# Designing a minibinder for the sheet edge of ribonuclease P subunit p20

The edge of a β-sheet offers backbone amides and carbonyls that water already satisfies, so a binder has to replace those hydrogen bonds and find something extra. At this site on ribonuclease P protein subunit p20, the edge is rich in threonine, whose side chain is part greasy and part polar, and a helix runs alongside it. The problem is to cover this mixed surface without stranding its polar groups.

The target sequence is: MEGPSGAPPRKPKPHSDHILRKRQSQKPQFGKTVIYVNTKTPVKALLDRCSKLISEGEKEITIYCLGAAIQRGTLLALKVCEENVGFQIHTNTFTTELIDDLEPATDDADYAIQRRFNSALKIKVSKPDLL

The 72-residue starting binder is: MSDKEITITLRVKDPDGNELLVSTSEYPADLPPPSPETIAALIMIAYRVGRMYKDRPPEAKLPAEIEVEIEN

Computed backbone of the complex, before any changes:
Amino acid sequence: MEGPSGAPPRKPKPHSDHILRKRQSQKPQFGKTVIYVNTKTPVKALLDRCSKLISEGEKEITIYCLGAAIQRGTLLALKVCEENVGFQIHTNTFTTELIDDLEPATDDADYAIQRRFNSALKIKVSKPDLL
Amino acid sequence: MSDKEITITLRVKDPDGNELLVSTSEYPADLPPPSPETIAALIMIAYRVGRMYKDRPPEAKLPAEIEVEIEN
Repeated sequence: MEGPSGAPPRKPKPHSDHILRKRQSQKPQFGKTVIYVNTKTPVKALLDRCSKLISEGEKEITIYCLGAAIQRGTLLALKVCEENVGFQIHTNTFTTELIDDLEPATDDADYAIQRRFNSALKIKVSKPDLL
Repeated sequence: MSDKEITITLRVKDPDGNELLVSTSEYPADLPPPSPETIAALIMIAYRVGRMYKDRPPEAKLPAEIEVEIEN
């Protein structure tokens, strides 16, 4: 028999009612001369990759960097131009939308979507055509 | 038929008119502007491009010119 005057009711607590799941973002370009900079790959390794491509005759490398990777991508682009005479820099800035799914972790939570924005930088380093 | 975005173009030129840097920024009207980190990166690129220009033969004495162009 349940004793109605027993322990005080448990104070309602906010649970973590959701599990956050980041959606995979879509990459705008693919190709051997397209490099997506992350925060982990050493800049030297990316530079060696760029240098190899240029030595093989490629005249354009495209570098995408988002958020925390922007400084690393900037450094990479500048180093490519320092090591390879005649390369020019073109940049585009834009903003991307990131989507997180908030999946219910309890029976009384509802699915939700969280939208965030991330700043992005596209850097083309290229050698102009014959002239 | 252009998209509803604002394009801002920044060009850095040497005194002879050669483009050293071309930077475009594309902002759909409903998206926030670039982060301060992105803006700092553009400034660093412009600075370093100017430094590489000044390390050319010493006849390159004038600072690079900055042009700003806005298109819809």

The binder pairs its second strand with the target's edge from I89 to T93. A loop then passes over target F117, and the binder's first helix lies across the sheet toward the target's helix. Each step makes one change to the incumbent, the best design so far. All structures and outcomes here come from computation, and none from experiment.

## 1. T38->A

Does the T38->A variant outperform the starting design? No, it is predicted to bind worse. In the binder's helix, T38 rests against target T93 and hydrogen-bonds to target S119. Alanine has no hydroxyl and less bulk, and the variant cannot be placed reliably on the target. Losing that small anchor is a plausible cause.

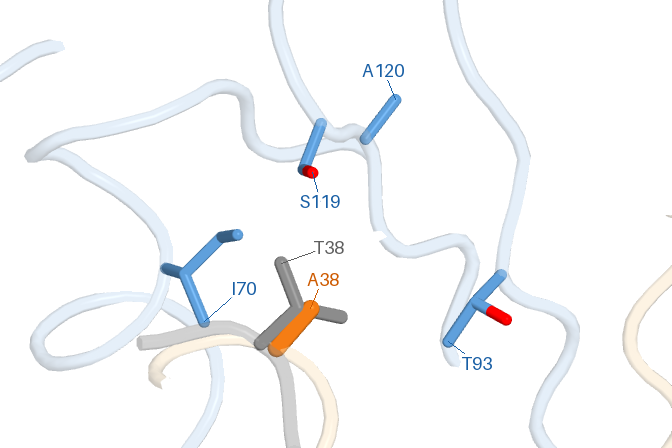
T38->A, with the old side chain in gray, the new one in orange, and target I70, T93, S119 and A120 in blue. These views use one predicted model apiece and draw its polar contacts as dashes; a bond that most other predictions lack is treated as absent in the text.

## 2. L20->V

Does L20->V improve or worsen binding? It worsens it, according to the prediction. L20, on the binder's pairing strand, only grazes target I89, yet with valine there the binding arrangement becomes uncertain. So faint a contact does not explain the loss.

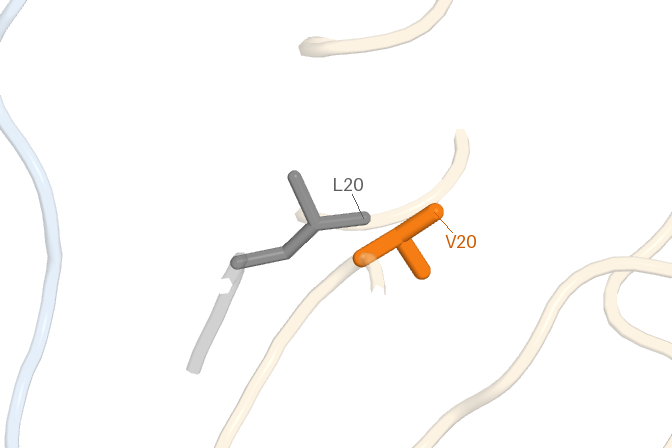
L20->V, with no target residue near enough to be drawn.

## 3. L42->E

True or false: L42->E would favor binding. False; it is expected to disfavor it. From the binder's helix, L42 covers target T91 and T93, while the glutamate variant has no dependable docking position. A likely reason is the cost of pulling a carboxylate out of water with no positive partner to meet it.

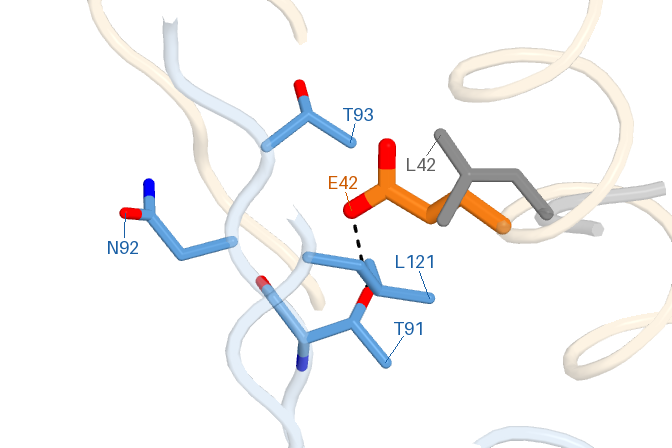
L42->E beside target T91, N92, T93 and L121.

## 4. V22->W

Would the V22->W variant outcompete the incumbent for the target? No, it is predicted to lose. Binder V22 makes backbone hydrogen bonds with target I89 and T91 and sits against H90. With tryptophan, no convincing complex emerges. An indole can stack on histidine, but here its bulk may disturb the strand pairing, which valine naturally suits.

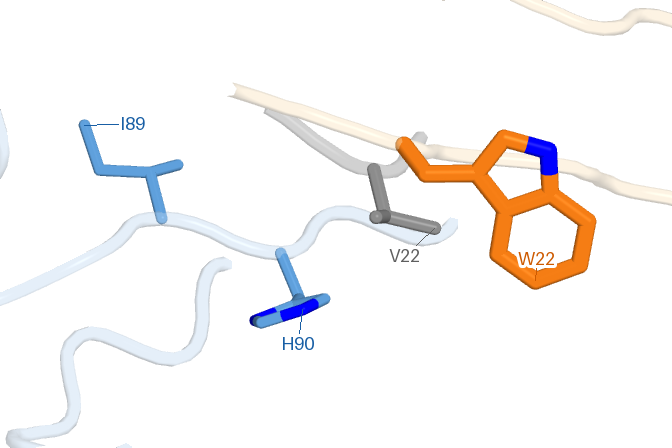
V22->W beside target I89 and H90.

## 5. L42->F

Would L42->F make this a worse binder or a better one? Worse, by the computation. Leucine fits over target T91 and T93, but phenylalanine leaves the binder's placement in doubt. Both are hydrophobic, so the trouble is probably shape: a broad, rigid ring may not fit between helix and sheet.

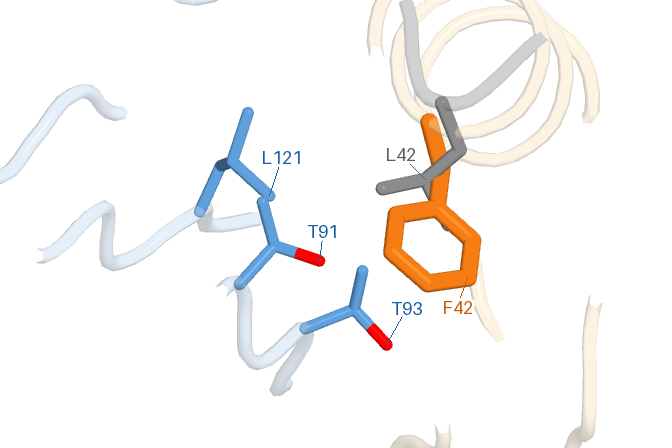
L42->F beside target T91, T93 and L121.

## 6. L21->V

Is L21->V worth making? Probably, yes: a large gain in binding is predicted. On the binder's pairing strand, L21 presses against target I89, whereas valine only brushes it. Binder L31 also loses its contact with target T95.

Reduced contact does not account for the gain. One possibility is that β-branched valine, which favors an extended backbone, seats this part of the strand better. The variant becomes the incumbent, and V21 is carried forward.

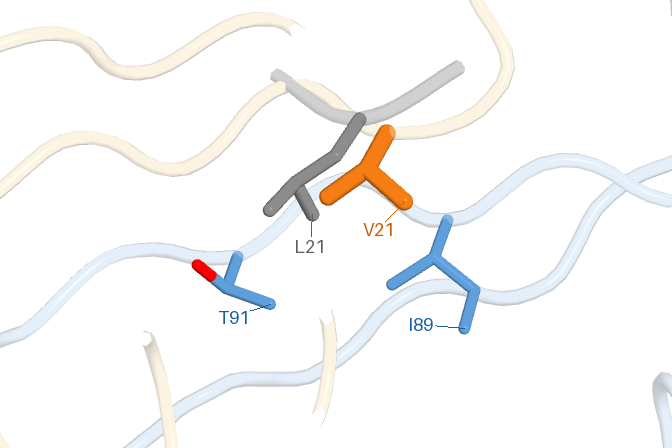
L21->V beside target I89 and T91.

## 7. L20->A

Does the L20->A variant bind better than the new incumbent? No, it is predicted to do far worse. Binder L20 now shares a backbone hydrogen bond with target I89. Alanine has the same backbone atoms to offer, yet the variant finds no clear position on the target. This suggests that the leucine side chain helps hold the binder's own strand in place.

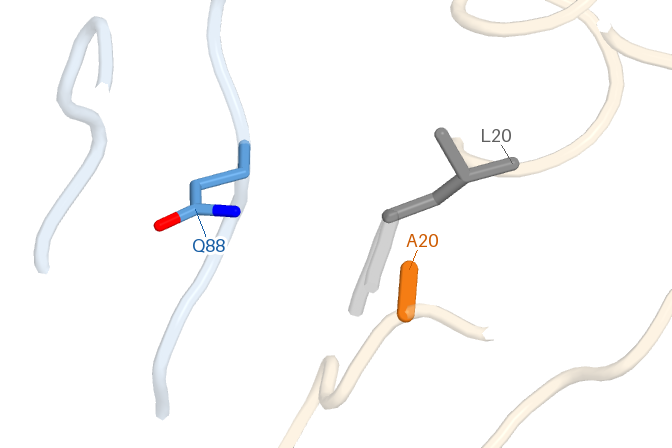
L20->A near target Q88, with the variant overlaid on the earlier design's pose.

## 8. T38->A

With V21 in place, does T38->A help or hurt? It hurts predicted binding badly. Binder T38 nestles against target I70 and T93 and hydrogen-bonds to S119, while alanine hardly reaches any of them.

Elsewhere, binder S25 and S35 gain hydrogen bonds to target T93 and S119 respectively, and binder M52 meets target L78, but binder E26 loses its backbone bond to T93. The new contacts apparently cannot replace a threonine that both fills space and bonds.

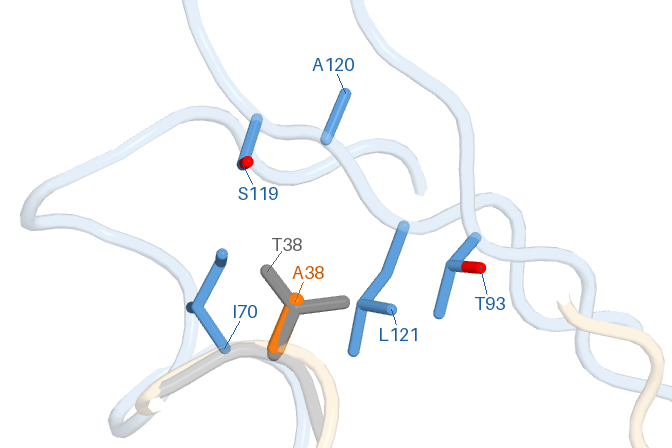
T38->A among target I70, T93, S119, A120 and L121.

## 9. L31->V

True or false: L31->V would strengthen binding relative to the incumbent. False; the modelled binding is far weaker. In the binder's loop, L31 lies against target F117, and the shorter valine contacts target T95 instead. Around target T93, binder S25 gains a hydrogen bond, but E26 loses its backbone bond and P34 its packing. A threonine is probably a poor substitute for the broad hydrophobic face of F117.

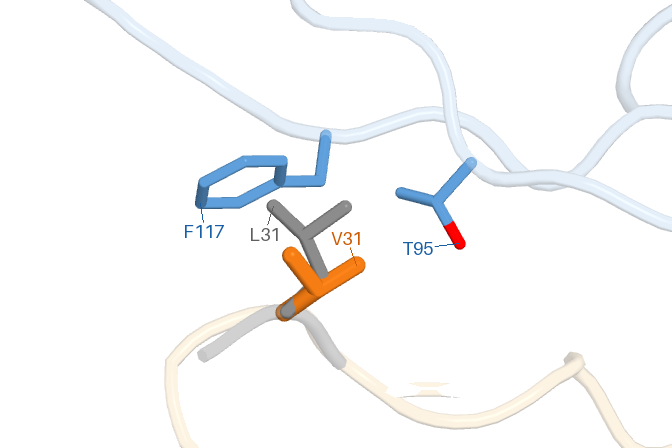
L31->V beside target T95 and F117.

## 10. P34->A

Would the P34->A variant beat the incumbent to the target? No, it is expected to lose by a wide margin. P34, in the binder's loop, leans on target T93, and with alanine the complex is no longer predicted with confidence. Proline restricts the backbone, so it may shape the approach to the helix as well as supplying a contact.

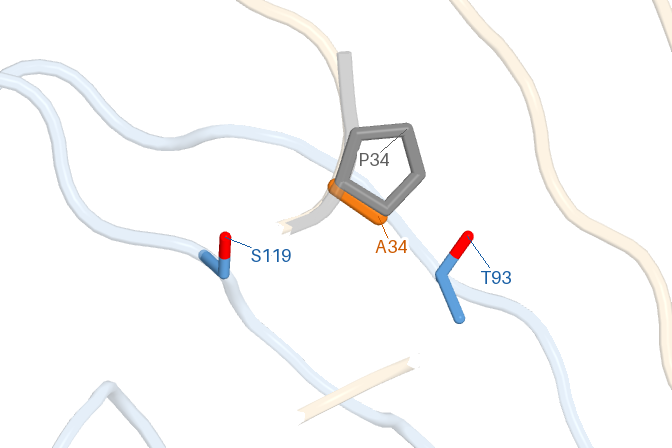
P34->A beside target T93 and S119.

## 11. A41->S

Hypothetically, would A41->S loosen this binder's grip on the target or tighten it? It is predicted to loosen it greatly. A41 in the binder's helix touches target T74, and so does serine, while binder V21 gains packing against target I89. These contacts do not explain the drop. Serine may bury an unsatisfied hydroxyl or weaken the helix.

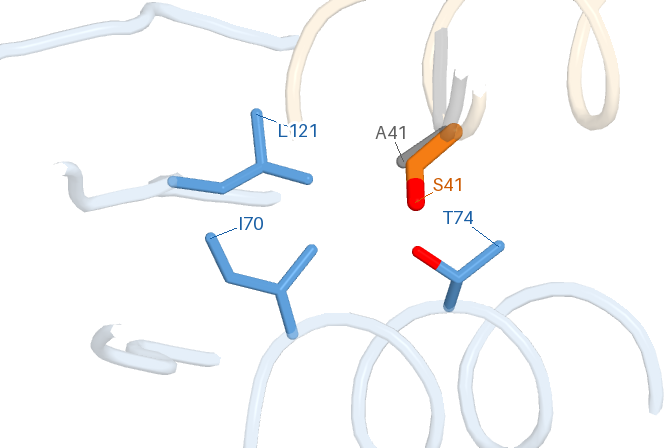
A41->S among target I70, T74 and L121.

## 12. L42->Q

Is L42->Q a worthwhile change? Probably, since binding is predicted to improve. In the incumbent, L42 packs against target T91 and L121. Glutamine keeps the L121 contact and forms a hydrogen bond with T91. Binder T38 also reaches target L121, although binder A41 loses touch with target T74.

Glutamine seems to suit this half-polar patch because it can bond to threonine without glutamate's charge or phenylalanine's bulk, though those two were tried before V21 arrived. The incumbent now carries L21->V/L42->Q.

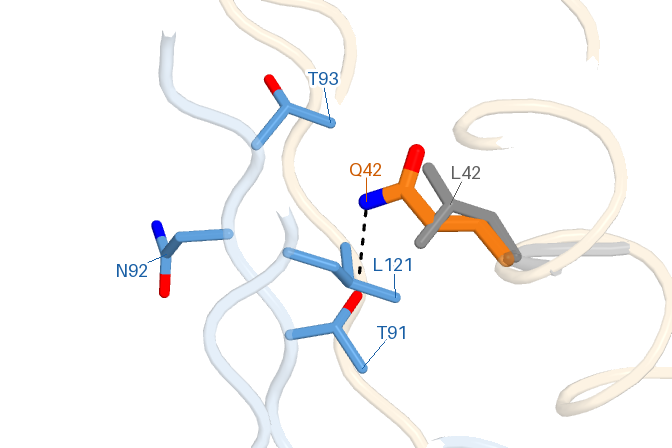
L42->Q beside target T91, N92, T93 and L121.

## 13. L20->S

Does the L20->S variant outperform this incumbent? No, its computed binding falls far short. Binder L20 pairs through its backbone with target I89, and serine leaves no trustworthy picture of the complex. A small polar side chain presumably cannot give the strand the support that leucine does.

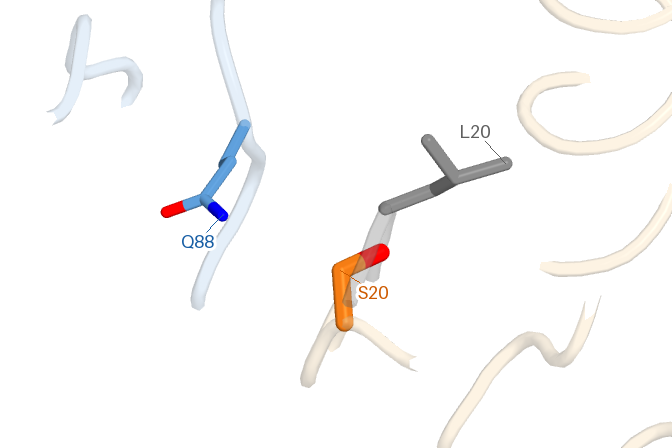
L20->S near target Q88, with the variant overlaid on the earlier design's pose.

## 14. L31->F

Does L31->F improve binding or worsen it? It is predicted to worsen it greatly. Phenylalanine keeps leucine's contact with target F117 and adds T95 and E97. Binder S25 and P32 gain hydrogen bonds to target T93 and T95 respectively, and binder E26 now pairs backbone to backbone with T93.

Meanwhile, binder T38 loses its bond to target S119 and its packing against L121. The larger ring may win contacts for the loop at the price of unseating the helix.

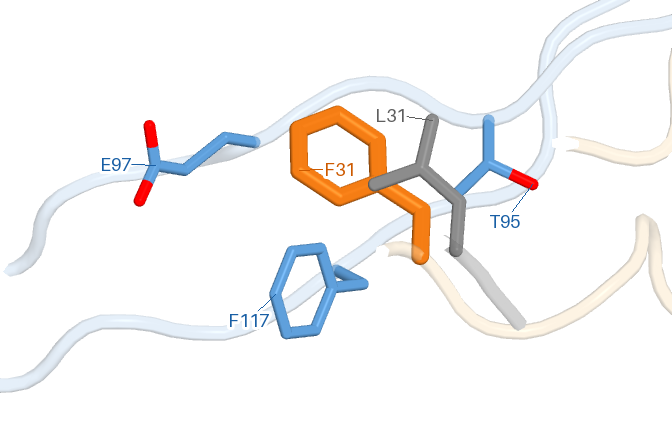
L31->F beside target T95, E97 and F117.

## 15. S25->A

True or false: S25->A would favor binding. False; predicted binding is about the same. Serine and alanine at this position on the binder's strand both just skim target T93, so the hydroxyl appears dispensable. A salt bridge forms between binder R48 and target E82 without an evident net benefit, and the incumbent keeps S25.

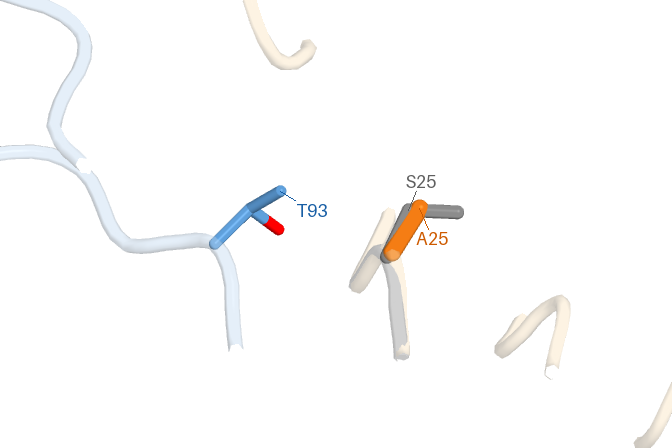
S25->A beside target T93.

## 16. R48->K

Would the R48->K variant outcompete the incumbent? Plausibly not; as modelled, they are evenly matched. R48 in the binder's helix lies along target L78, and lysine does likewise. Each has a hydrocarbon stem and a positive tip, which probably makes them interchangeable here. R48 stays.

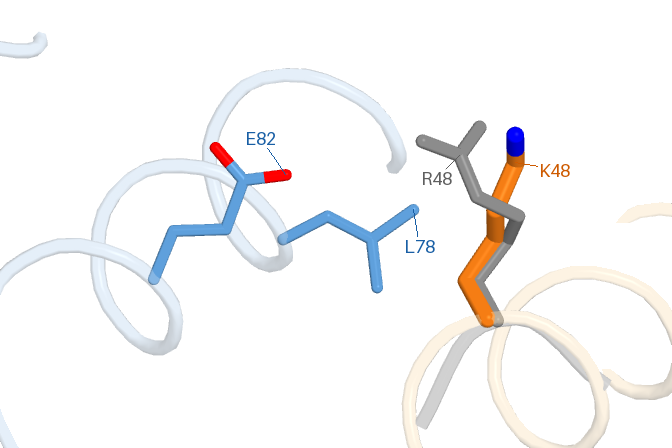
R48->K beside target L78 and E82.

## 17. L20->Q

Would L20->Q leave the binder better or worse at holding its target? Far worse, the prediction says. Leucine's backbone bond to target I89 gives way to an uncertain placement of the whole binder. Glutamine is nearer leucine's size than serine is, but its polar amide may be unable to do the same structural job.

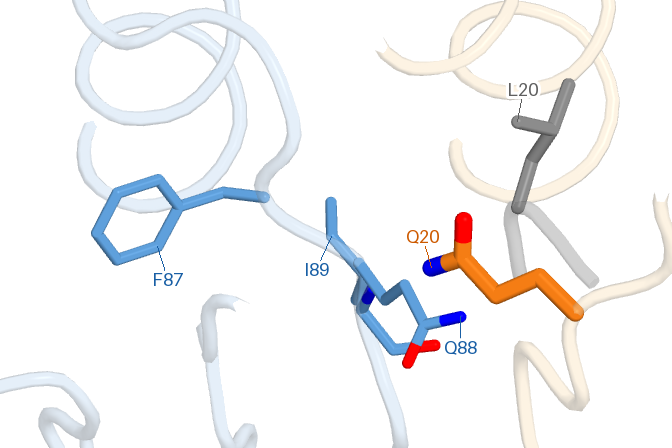
L20->Q near target F87, Q88 and I89, with the variant overlaid on the earlier design's pose.

## 18. L20->M

Is L20->M worth making? Probably not; binding is predicted to fall sharply. Methionine is hydrophobic and close to leucine in size, yet where the incumbent pairs with target I89, this variant has no reliable bound arrangement. Together with the other replacements, that points to a need for leucine's particular branched shape, though the interface contacts do not show why.

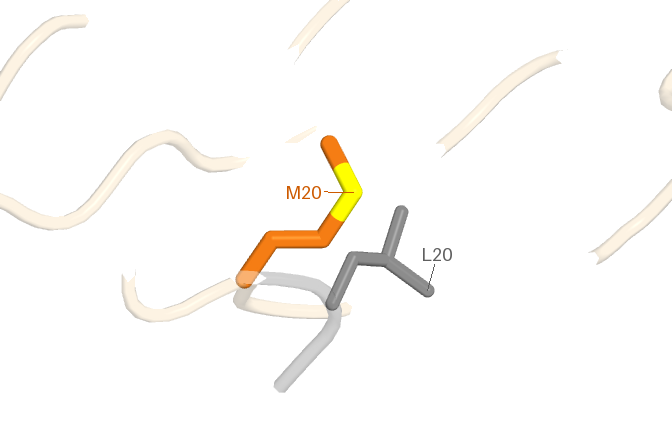
L20->M, with no target residue near enough to be drawn.

## 19. P34->H

Does the P34->H variant outdo the incumbent? No, it is predicted to bind far less well. Histidine keeps proline's packing against target T93, adds a hydrogen bond to it and reaches F94. However, binder T38 loses its packing against target T93 and L121 and its bond to S119. As with alanine, removing proline may free the loop enough to misplace the helix.

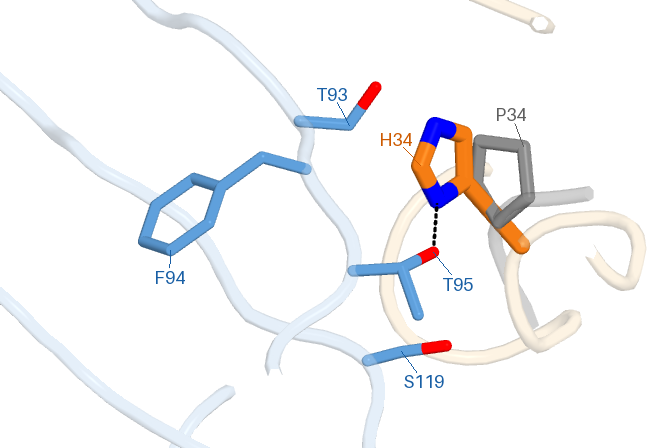
P34->H among target T93, F94, T95 and S119.

## The resulting design

The best design overall carries L21->V/L42->Q. It is predicted to bind far better than the start, and its interface is modelled with confidence.

Its sequence is: MSDKEITITLRVKDPDGNELVVSTSEYPADLPPPSPETIAAQIMIAYRVGRMYKDRPPEAKLPAEIEVEIEN

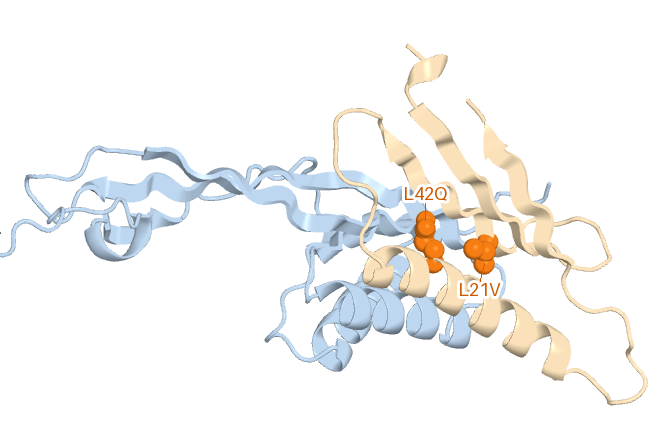
The whole final complex, with the target in pale blue, the binder in pale orange, and the side chains that differ from the start as orange spheres.

## What p20 wants from a binder

The predictions favor a strand that pairs with target I89, T91 and T93 through the backbones of binder L20, V22 and T24. Side chains still matter along it: valine is preferred over leucine at 21 and over tryptophan at 22, while leucine beats every replacement tried at 20.

In the binder's loop, they favor L31 against target F117 and P34 against target T93. In its helix, they favor threonine at 38 to pack and bond with target S119, alanine over serine at 41, and neutral glutamine at 42 to bond with target T91. Binder I45, R48 and M52 cover the target's helix. Alanine at 25 and lysine at 48 make little predicted difference.

The predictions argue against a negative charge or an aromatic ring at 42, against shrinking or enlarging L31, and against giving up P34. Above all, they disfavor extra loop contacts that come at the expense of T38's hold on the target.